The target is the copper chaperone CopZ from Bacillus.

Target sequence: MNRTTMTVPEMTCDHCEESIKNALLSLDGVAGVSIALQGKTVEVDYNPEQTSESLIKEAIENEGYGIA

Starting antibody Fv (VH and VL, each numbered sequentially): VH: QVQLQESGPGLVAPSQSLSITCTVSGFSLTDRSVNWVRQPPGKGLEWLGMIYTSGRTNYNSALKSRLSISKDNSKSQVFLKMNSLHTDDTARYYCARAEGPSGLYWGQGTTVTVSS VL: DIVLTQSPASLSASVGETVTITCRASGNINKRLAWYQQKQGKSPQLLVYYASYLADGVPSRFSGSGSGTQYSLKINSLQPDDFGSYYCQHNFLAPLTFGGGTKLEIK

Modelled complex:
């Protein structure tokens, strides 16, 4: 398992955490998602044989968020 | 403030290619993906494709063989190219930025008419 | 590709009525659904995201609901400004397809 951490500056509302977490957990190969709203960070544990950091970023972008 | 401005040819002959430029301001293309959507007169919205911050693209499956989306981050421009035009490609073409949470912020659109 | 089937395609209603528009997905989209309003000659505007959350500035008489493959937009107490076209769009996986639209006209 690999871990990546991303900053999502527009994660400014209570519902944003639910939207992003559920989108990422729906991806094959994502094992865990931890969100820190105050720091606006998303931490993802994933299987690199099934997904990648770039596909995880795209899933966040599909939800309408930018990534720093 | 965020702005997107589409610029296209207006009138194009069938079998030719369409090129539209989306010029953006108020944000960086390294920070946001951009979508392309079209709307034929009197009809619904059709998603054409998108370009991610990385430069990777996804396309409408039915149109994929004719579409190309690219960008120039330093010029704040996103480009749509569509080959082998038919009259059915007559539409208003929009570029749209992802607007958190989960929405799109749209340009005003540019009308392209495909006619001989 | 996920296909969104929107119904009805058109709808006539009077000011003050309550209307409901539906959007059915060909596969589970897990609440990744937005609703847009489009006035004639204008760009679409976001109403609802993640199936049920109102975008900033949207009146509370709009509400979204649904899960899995079945979603709806409800407009309570229609106002003159609510007439126009409505579209659902999913953001589950690209292609990020739209529903076919619903034209809401004044009776």
């Amino acid at each position: 398992m690999n871990r990546t951490t991303m900053t999502v500056p527009e994660m400014t509302c209570d519902h944003c955490e639910e939207s992003i977490k559920n989108a990422l957990l729906s991806l094959d190969g994502v094992a865990g998602v931890s969100i820190a709203l105050q720091g606006k960070t998303v931490e993802v544990d994933y299987n690199p044989e099934q997904t990648s950091e770039s596909l995880i970023k795209e899933a966040i972008e599909n939800e309408g968020y930018g990534i720093a | 403030q965020v702005q997107l401005q589409e610029s296209g040819p207006g009138l194009v002959a069938p079998s030719q290619s369409l090129s539209i430029t989306c010029t953006v301001s108020g944000f960086s293309l390294t920070d946001r993906s951009v979508n392309w959507v079209r709307q034929p007169p009197g009809k619904g919205l059709e998603w054409l494709g998108m370009i991610y911050t990385s430069g990777r693209t996804n396309y409408n499956s039915a149109l994929k063989s004719r579409l190309s989306i690219s960008k120039d981050n330093s010029k704040s421009q996103v480009f749509l190219k569509m080959n082998s035009l038919h009259t059915d490609d007559t539409a208003r073409y929009y570029c749209a930025r992802a607007e958190g949470p989960s929405g799109l912020y749209w340009g005003q659109g540019t009308t392209v008419t495909v006619s001989s | 590709d996920i296909v969104l089937t929107q119904s009805p395609a058109s709808l006539s209603a009077s000011v003050g009525e309550t209307v409901t528009i539906t959007c059915r997905a060909s596969g589970n989209i897990n609440k990744r659904l937005a609703w847009y309003q489009q006035k004639q000659g204008k760009s679409p505007q976001l109403l609802v995201y993640y199936a049920s959350y109102l975008a900033d500035g949207v009146p509370s008489r709009f509400s979204g609901s649904g899960s899995g493959t079945q979603y709806s937009l409800k407009i309570n107490s229609l106002q003159p400004d609510d007439f126009g076209s409505y579209y659902c769009q999913h953001n589950f996986l690209a292609p990020l397809t739209f529903g076919g639209g619903t034209k809401l006209e004044i009776k």

All structures and binding outcomes here are computed predictions, not measurements.

Round 1 is VH G100->K + VL Y50->F. VH G100, in CDR-H3, makes a backbone hydrogen bond with target G64, while VL Y50, in CDR-L2, lies against target E18 and S19 and hydrogen-bonds to N22. The predicted binding verdict is favorable, and the variant becomes the parent sequence. VL F50 rests on the same three residues, suggesting that the ring matters more than its hydroxyl. VH K100 only grazes target E63, but VH R32 gains a hydrogen bond to the target G64 backbone. Neither mutation can be credited alone.

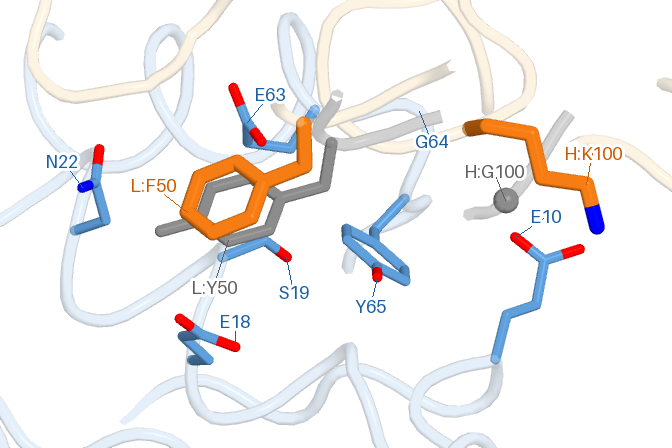
VL Y50->F + VH G100->K near target E18, S19, N22 and G64, with old side chains gray, new ones orange and target residues blue. In every panel, a dashed line is a polar contact in that particular model; only those that persist from model to model count as bonds in the text.

Round 2 is VH Y52->L + VL F50->L. VH Y52, in CDR-H2, sits against target E58 and E61, and VL F50 covers target E18, S19 and N22. This variant is predicted to bind much less tightly than the parent sequence, which stays. No reliable binding geometry emerges. Leucine may be too small to replace a broad ring on a helix surface, at either site or both.

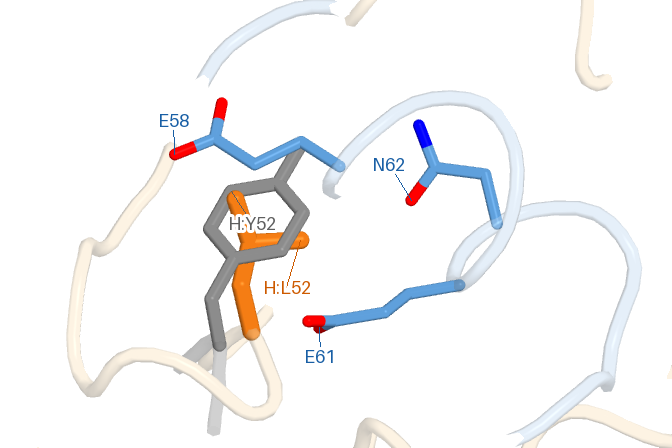
VH Y52->L, overlaid on the parent pose, with target E58, E61 and N62.

Round 3 is VH A98->Y + VH P101->R, both in CDR-H3. The alanine brushes target E61, N62 and G64, and the proline leans on target S19. The variant is expected to fall short of the parent sequence and is dropped. VH Y98 hydrogen-bonds to the target N62 backbone, but VH R101 makes only glancing contact. The pose shifts and VH R32 loses its salt bridge to target E10, so the added bulk probably costs more than it earns.

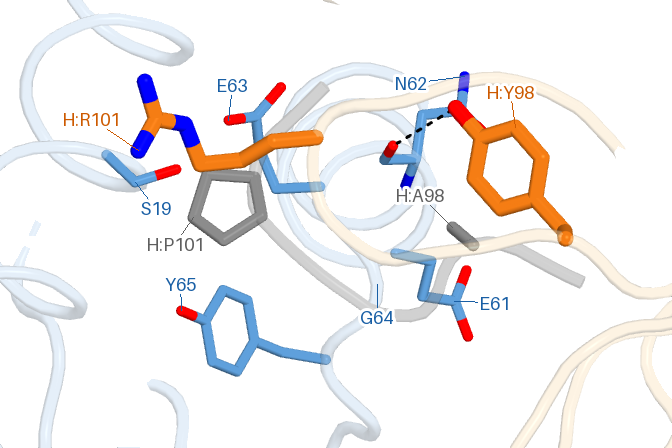
VH A98->Y + VH P101->R near target S19, N62 and E63.

Round 4 is VH S33->D + VL Y53->D. VH S33, in CDR-H1, just reaches target E61. VL Y53, in CDR-L2, rests on target H15 and hydrogen-bonds to E18. In the modelled complex, the variant binds far less favorably than the parent sequence and is discarded. Its placement is uncertain, but each new carboxylate would lie near a target glutamate, making repulsion plausible.

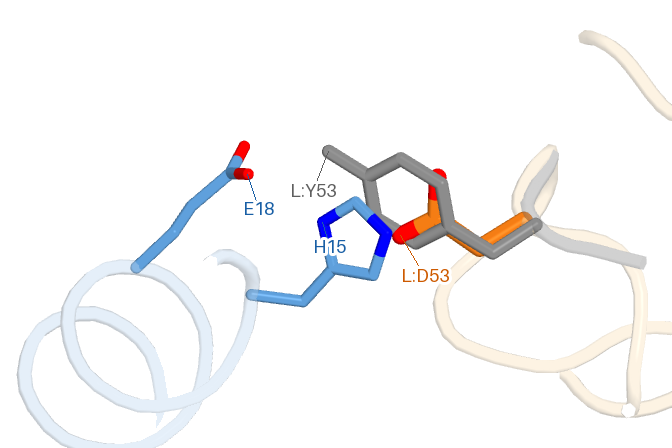
VL Y53->D, overlaid on the parent pose, with target H15 and E18.

Round 5 is VH R32->G + VH S33->T. The arginine forms a salt bridge with target E10 and a hydrogen bond to the G64 backbone, while the serine skims target E61. By prediction, the pair severely compromises binding, so the parent sequence stands. The variant finds no dependable pose. Glycine cannot supply either side-chain interaction, and the branched threonine may also crowd its site.

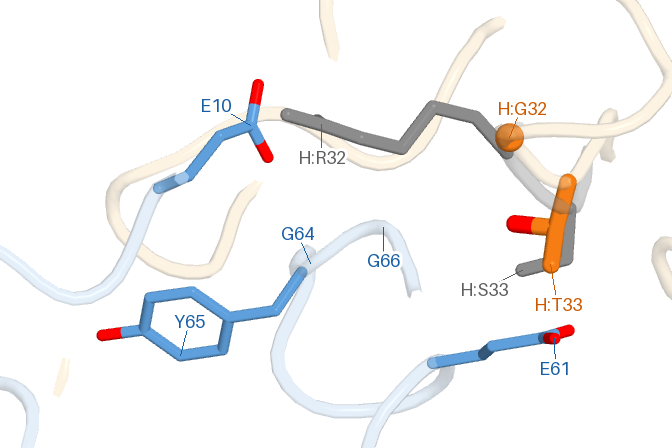
VH R32->G + VH S33->T near target E10, E61 and G64.

Round 6 is VH S33->Y + VL F92->L. The serine lies at the edge of target E61, and the CDR-L3 phenylalanine rests on target S26. This binder is expected to bind far less avidly than the parent sequence and is set aside. Again the pose is unresolved. Tyrosine may be too large for the space the serine occupies.

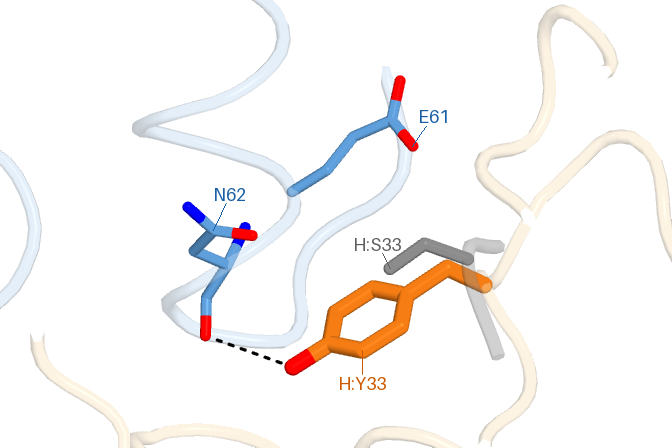
VH S33->Y beside target E61 and N62.

Round 7 is VL R32->L + VL F92->L. VL R32, in CDR-L1, lies across target N22 and A23 and forms a salt bridge with E63, while VL F92 contacts target S26. The computed verdict is strongly favorable, and this becomes the parent sequence. VL L32 nestles against target S19, N22, A23 and E63, whereas VL L92 makes little contact. A compact nonpolar group may suit the patch around target A23 better than a charge that is costly to bury, although the two mutations are not separated. VL F92->L is tolerated here, which points toward VH S33->Y as the problem in round 6.

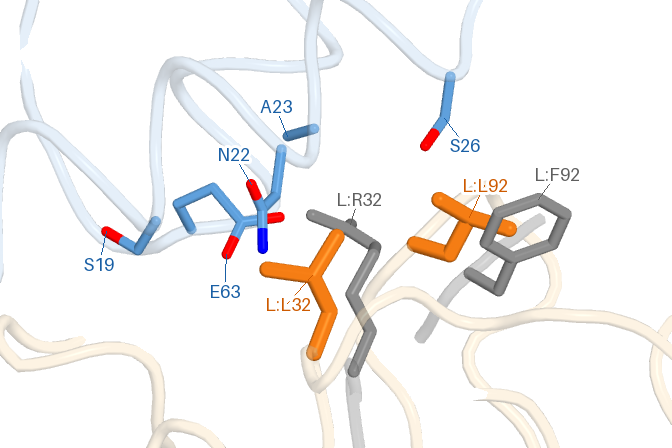
VL R32->L + VL F92->L with target S19, N22, A23, S26 and E63.

Round 8 is VH G103->K + VH L104->I, at CDR-H3 positions with no lasting target contact. The variant is predicted to bind more tightly than the parent sequence and replaces it. Neither new residue holds a contact, so direct interactions do not explain the gain. Elsewhere, VH R32, VH A98 and VL L96 settle against target G66, G64 and N62, respectively, while other CDR-H3 contacts lapse. A reshaped loop or extra positive charge near an acidic target could contribute.

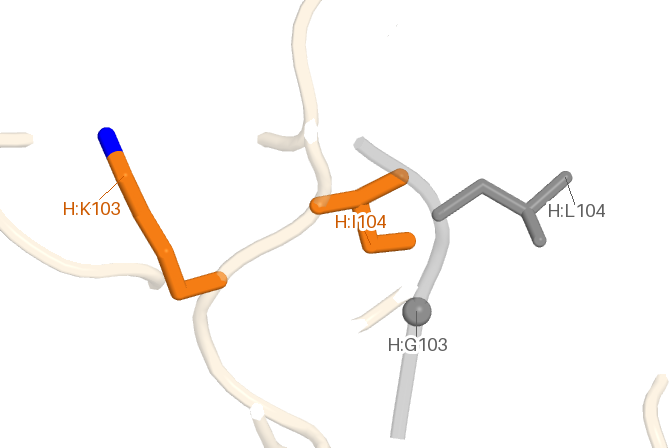
VH G103->K + VH L104->I, with the earlier binder overlaid on the new pose and no target residue close enough to draw.

Round 9 is VH S33->D + VL Y49->I. The serine grazes target E61, and the framework tyrosine both touches and hydrogen-bonds to target H15. The variant is expected to fall far short of the parent sequence, which is kept. No trustworthy pose results. Isoleucine cannot make that hydrogen bond, and every replacement of VH S33 so far accompanies a steep predicted loss, though always with a second mutation.

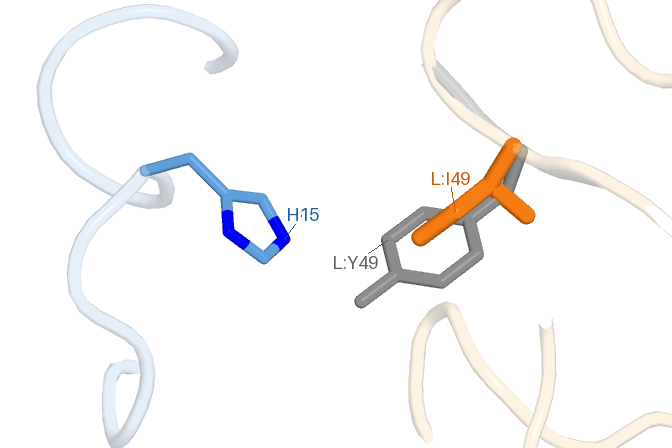
VL Y49->I, overlaid on the parent pose, beside target H15.

Round 10 is VH N58->Y + VL Y53->H. The CDR-H2 asparagine lightly touches target E58, and the tyrosine lies against target H15. The modelled variant binds less favorably than the parent sequence and is not retained. VH Y58 only skims target L55 and E58, and VL H53 still meets target H15. The loss may be indirect, since VL K31 gives up a salt bridge to target E18 and VL L32 loses contact with target E63.

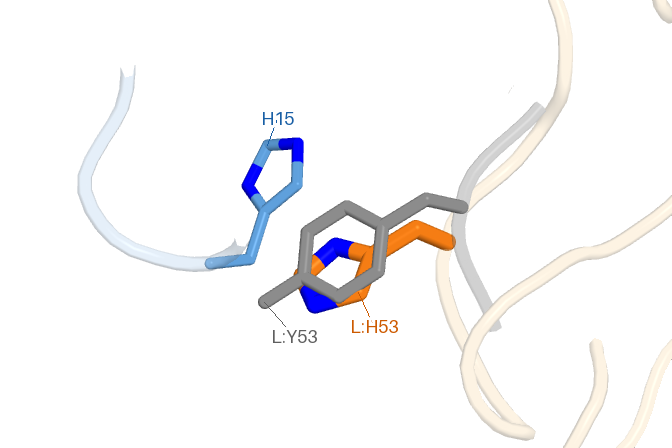
VL Y53->H beside target H15.

Round 11 is VL L32->N + VL Y53->D. The leucine covers target N22, A23 and E63, and the tyrosine contacts target H15. In the prediction, the pair appears to weaken binding, so the parent sequence holds. VL N32 makes only loose contact, consistent with a nonpolar preference there. VL D53 hydrogen-bonds to target H15, but VL Y49 loses its hold on that histidine. A pose survives with this aspartate, casting more suspicion on VH S33->D in round 4, although the parent differs.

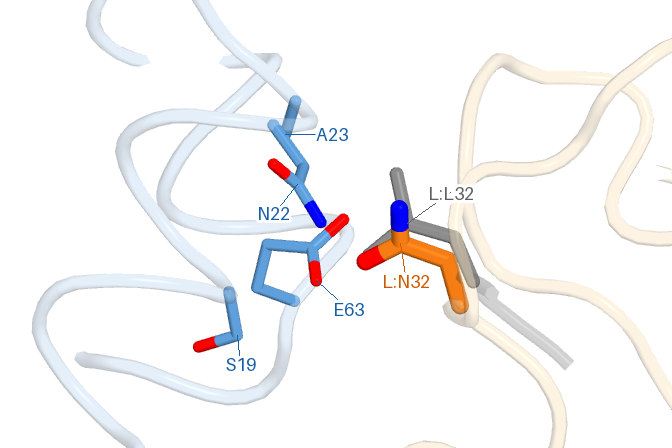
VL L32->N with target S19, N22, A23 and E63.

Round 12 is VL L32->M + VL L92->Y. The first leucine sits on target N22, A23 and E63, and the second hardly reaches target S26 and N62. This binder is predicted to bind less avidly than the parent sequence and is dropped. VL M32 keeps the same partners and VL Y92 rests on target S26, so the contacts do not account for the decline. Methionine's flexibility or the return of a ring at VL 92 could be responsible.

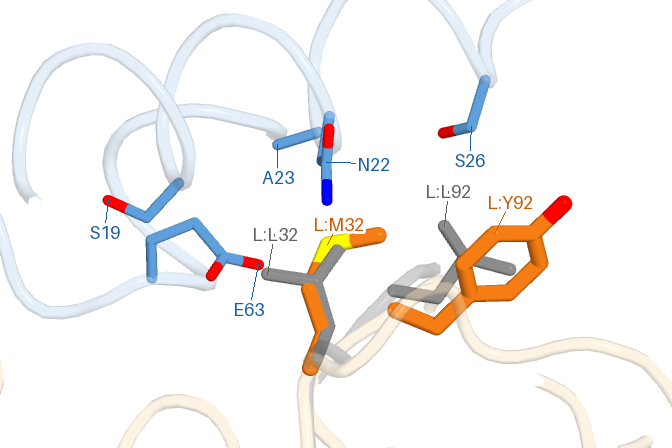
VL L32->M + VL L92->Y near target N22, A23, S26 and E63.

Round 13 is VH K100->Q + VL N30->L. The lysine now lies against target E10. The CDR-L1 asparagine contacts target N22, bonding to it through the backbone, and also hydrogen-bonds to target S26. The predicted verdict is unfavorable, and the parent sequence remains. VH Q100 touches target E10 and Y65 and makes a backbone bond with G64, while VL L30 keeps the target N22 contacts but loses the S26 bond. That loss, or the missing positive charge near target E10, may outweigh the gains.

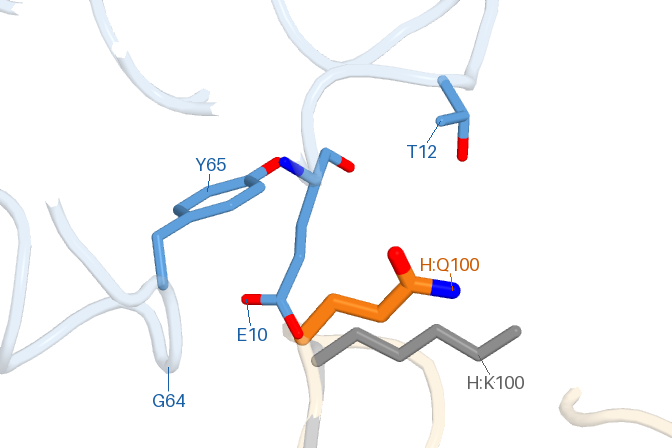
VH K100->Q with target E10, G64 and Y65.

Round 14 is VH K100->R + VL L96->R. The lysine contacts target E10, and the CDR-L3 leucine presses on target N62. The variant is computed to bind less tightly than the parent sequence and is discarded. VH R100 gains a salt bridge to target E10 and a backbone bond with G64. However, VL R96 scarcely meets target N62, and VL N91 loses its hydrogen bond to that residue's backbone. Disruption around target N62 seems the likelier cause.

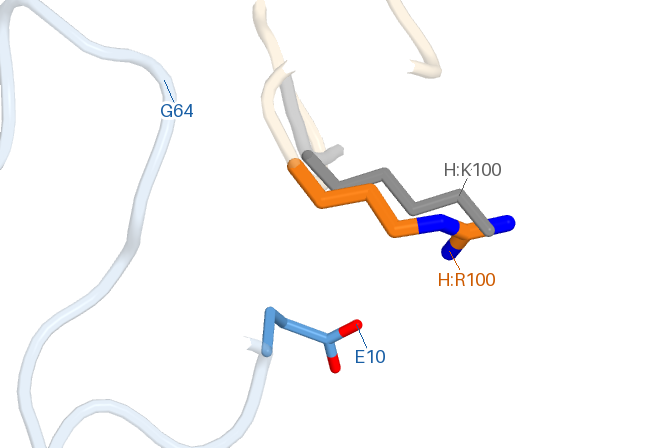
VH K100->R with target E10 and G64.

Round 15 is VH R56->K + VL L93->I. The CDR-H2 arginine forms a salt bridge with target E58, and the CDR-L3 leucine brushes target L27 and N62. The variant is expected to roughly equal the parent sequence, which is kept. VH K56 trades the salt bridge for a hydrogen bond to target S54, and VL I93 remains marginal. Both sites appear to tolerate conservative changes.

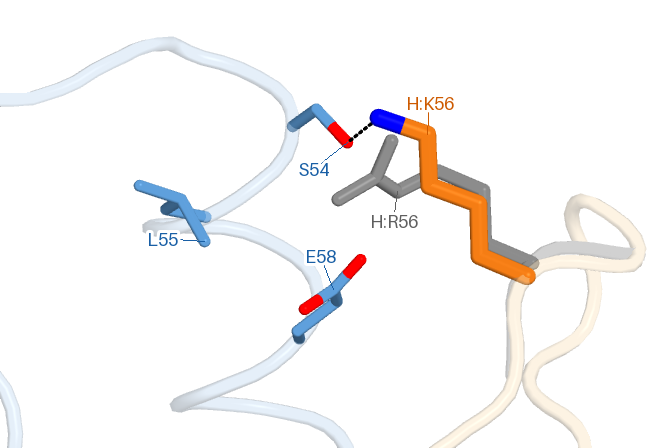
VH R56->K with target S54, L55 and E58.

The best design is the round 8 variant, with a confidently modelled interface and far better predicted binding than the start. It carries VH G100->K + VH G103->K + VH L104->I + VL R32->L + VL Y50->F + VL F92->L.

Final sequence: VH: QVQLQESGPGLVAPSQSLSITCTVSGFSLTDRSVNWVRQPPGKGLEWLGMIYTSGRTNYNSALKSRLSISKDNSKSQVFLKMNSLHTDDTARYYCARAEKPSKIYWGQGTTVTVSS VL: DIVLTQSPASLSASVGETVTITCRASGNINKLLAWYQQKQGKSPQLLVYFASYLADGVPSRFSGSGSGTQYSLKINSLQPDDFGSYYCQHNLLAPLTFGGGTKLEIK

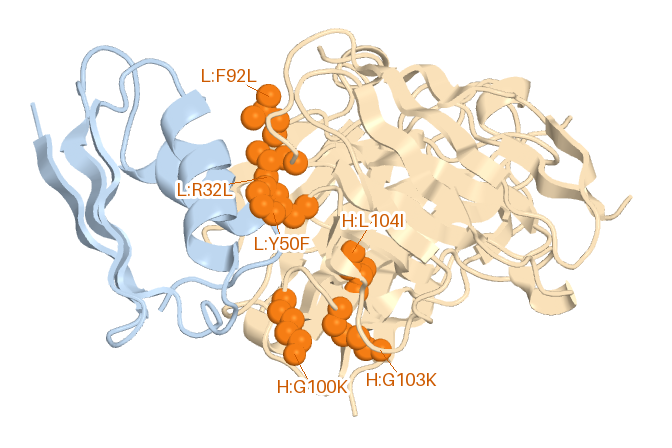
The final complex, with the target pale blue, the binder pale orange and the mutated side chains as orange spheres.

The predictions favor a binder that matches two kinds of surface on CopZ. Along the target helix bearing H15, E18, S19, N22 and A23, they favor aromatic rings at VL 49, 50 and 53 and a compact nonpolar leucine at VL 32. VL K31 pairs with target E18, and VL N30 hydrogen-bonds to target S26. On the acidic side, they favor positive residues at VH 32 and 100 near target E10, and either arginine or lysine at VH 56. VH Y52 and VH T53 hold the stretch around target E61, while VH Y52, VL N91 and VL L96 converge on target N62.

Because the mutations come in pairs, the cautions are inferences. The predictions favor keeping the small serine at VH 33 and compact residues at VH 98 and 101. They argue against aspartate near the target's glutamates, removing the contact rings, and placing polar or charged side chains at VL 32 or 96, even when a variant gains a new hydrogen bond or salt bridge.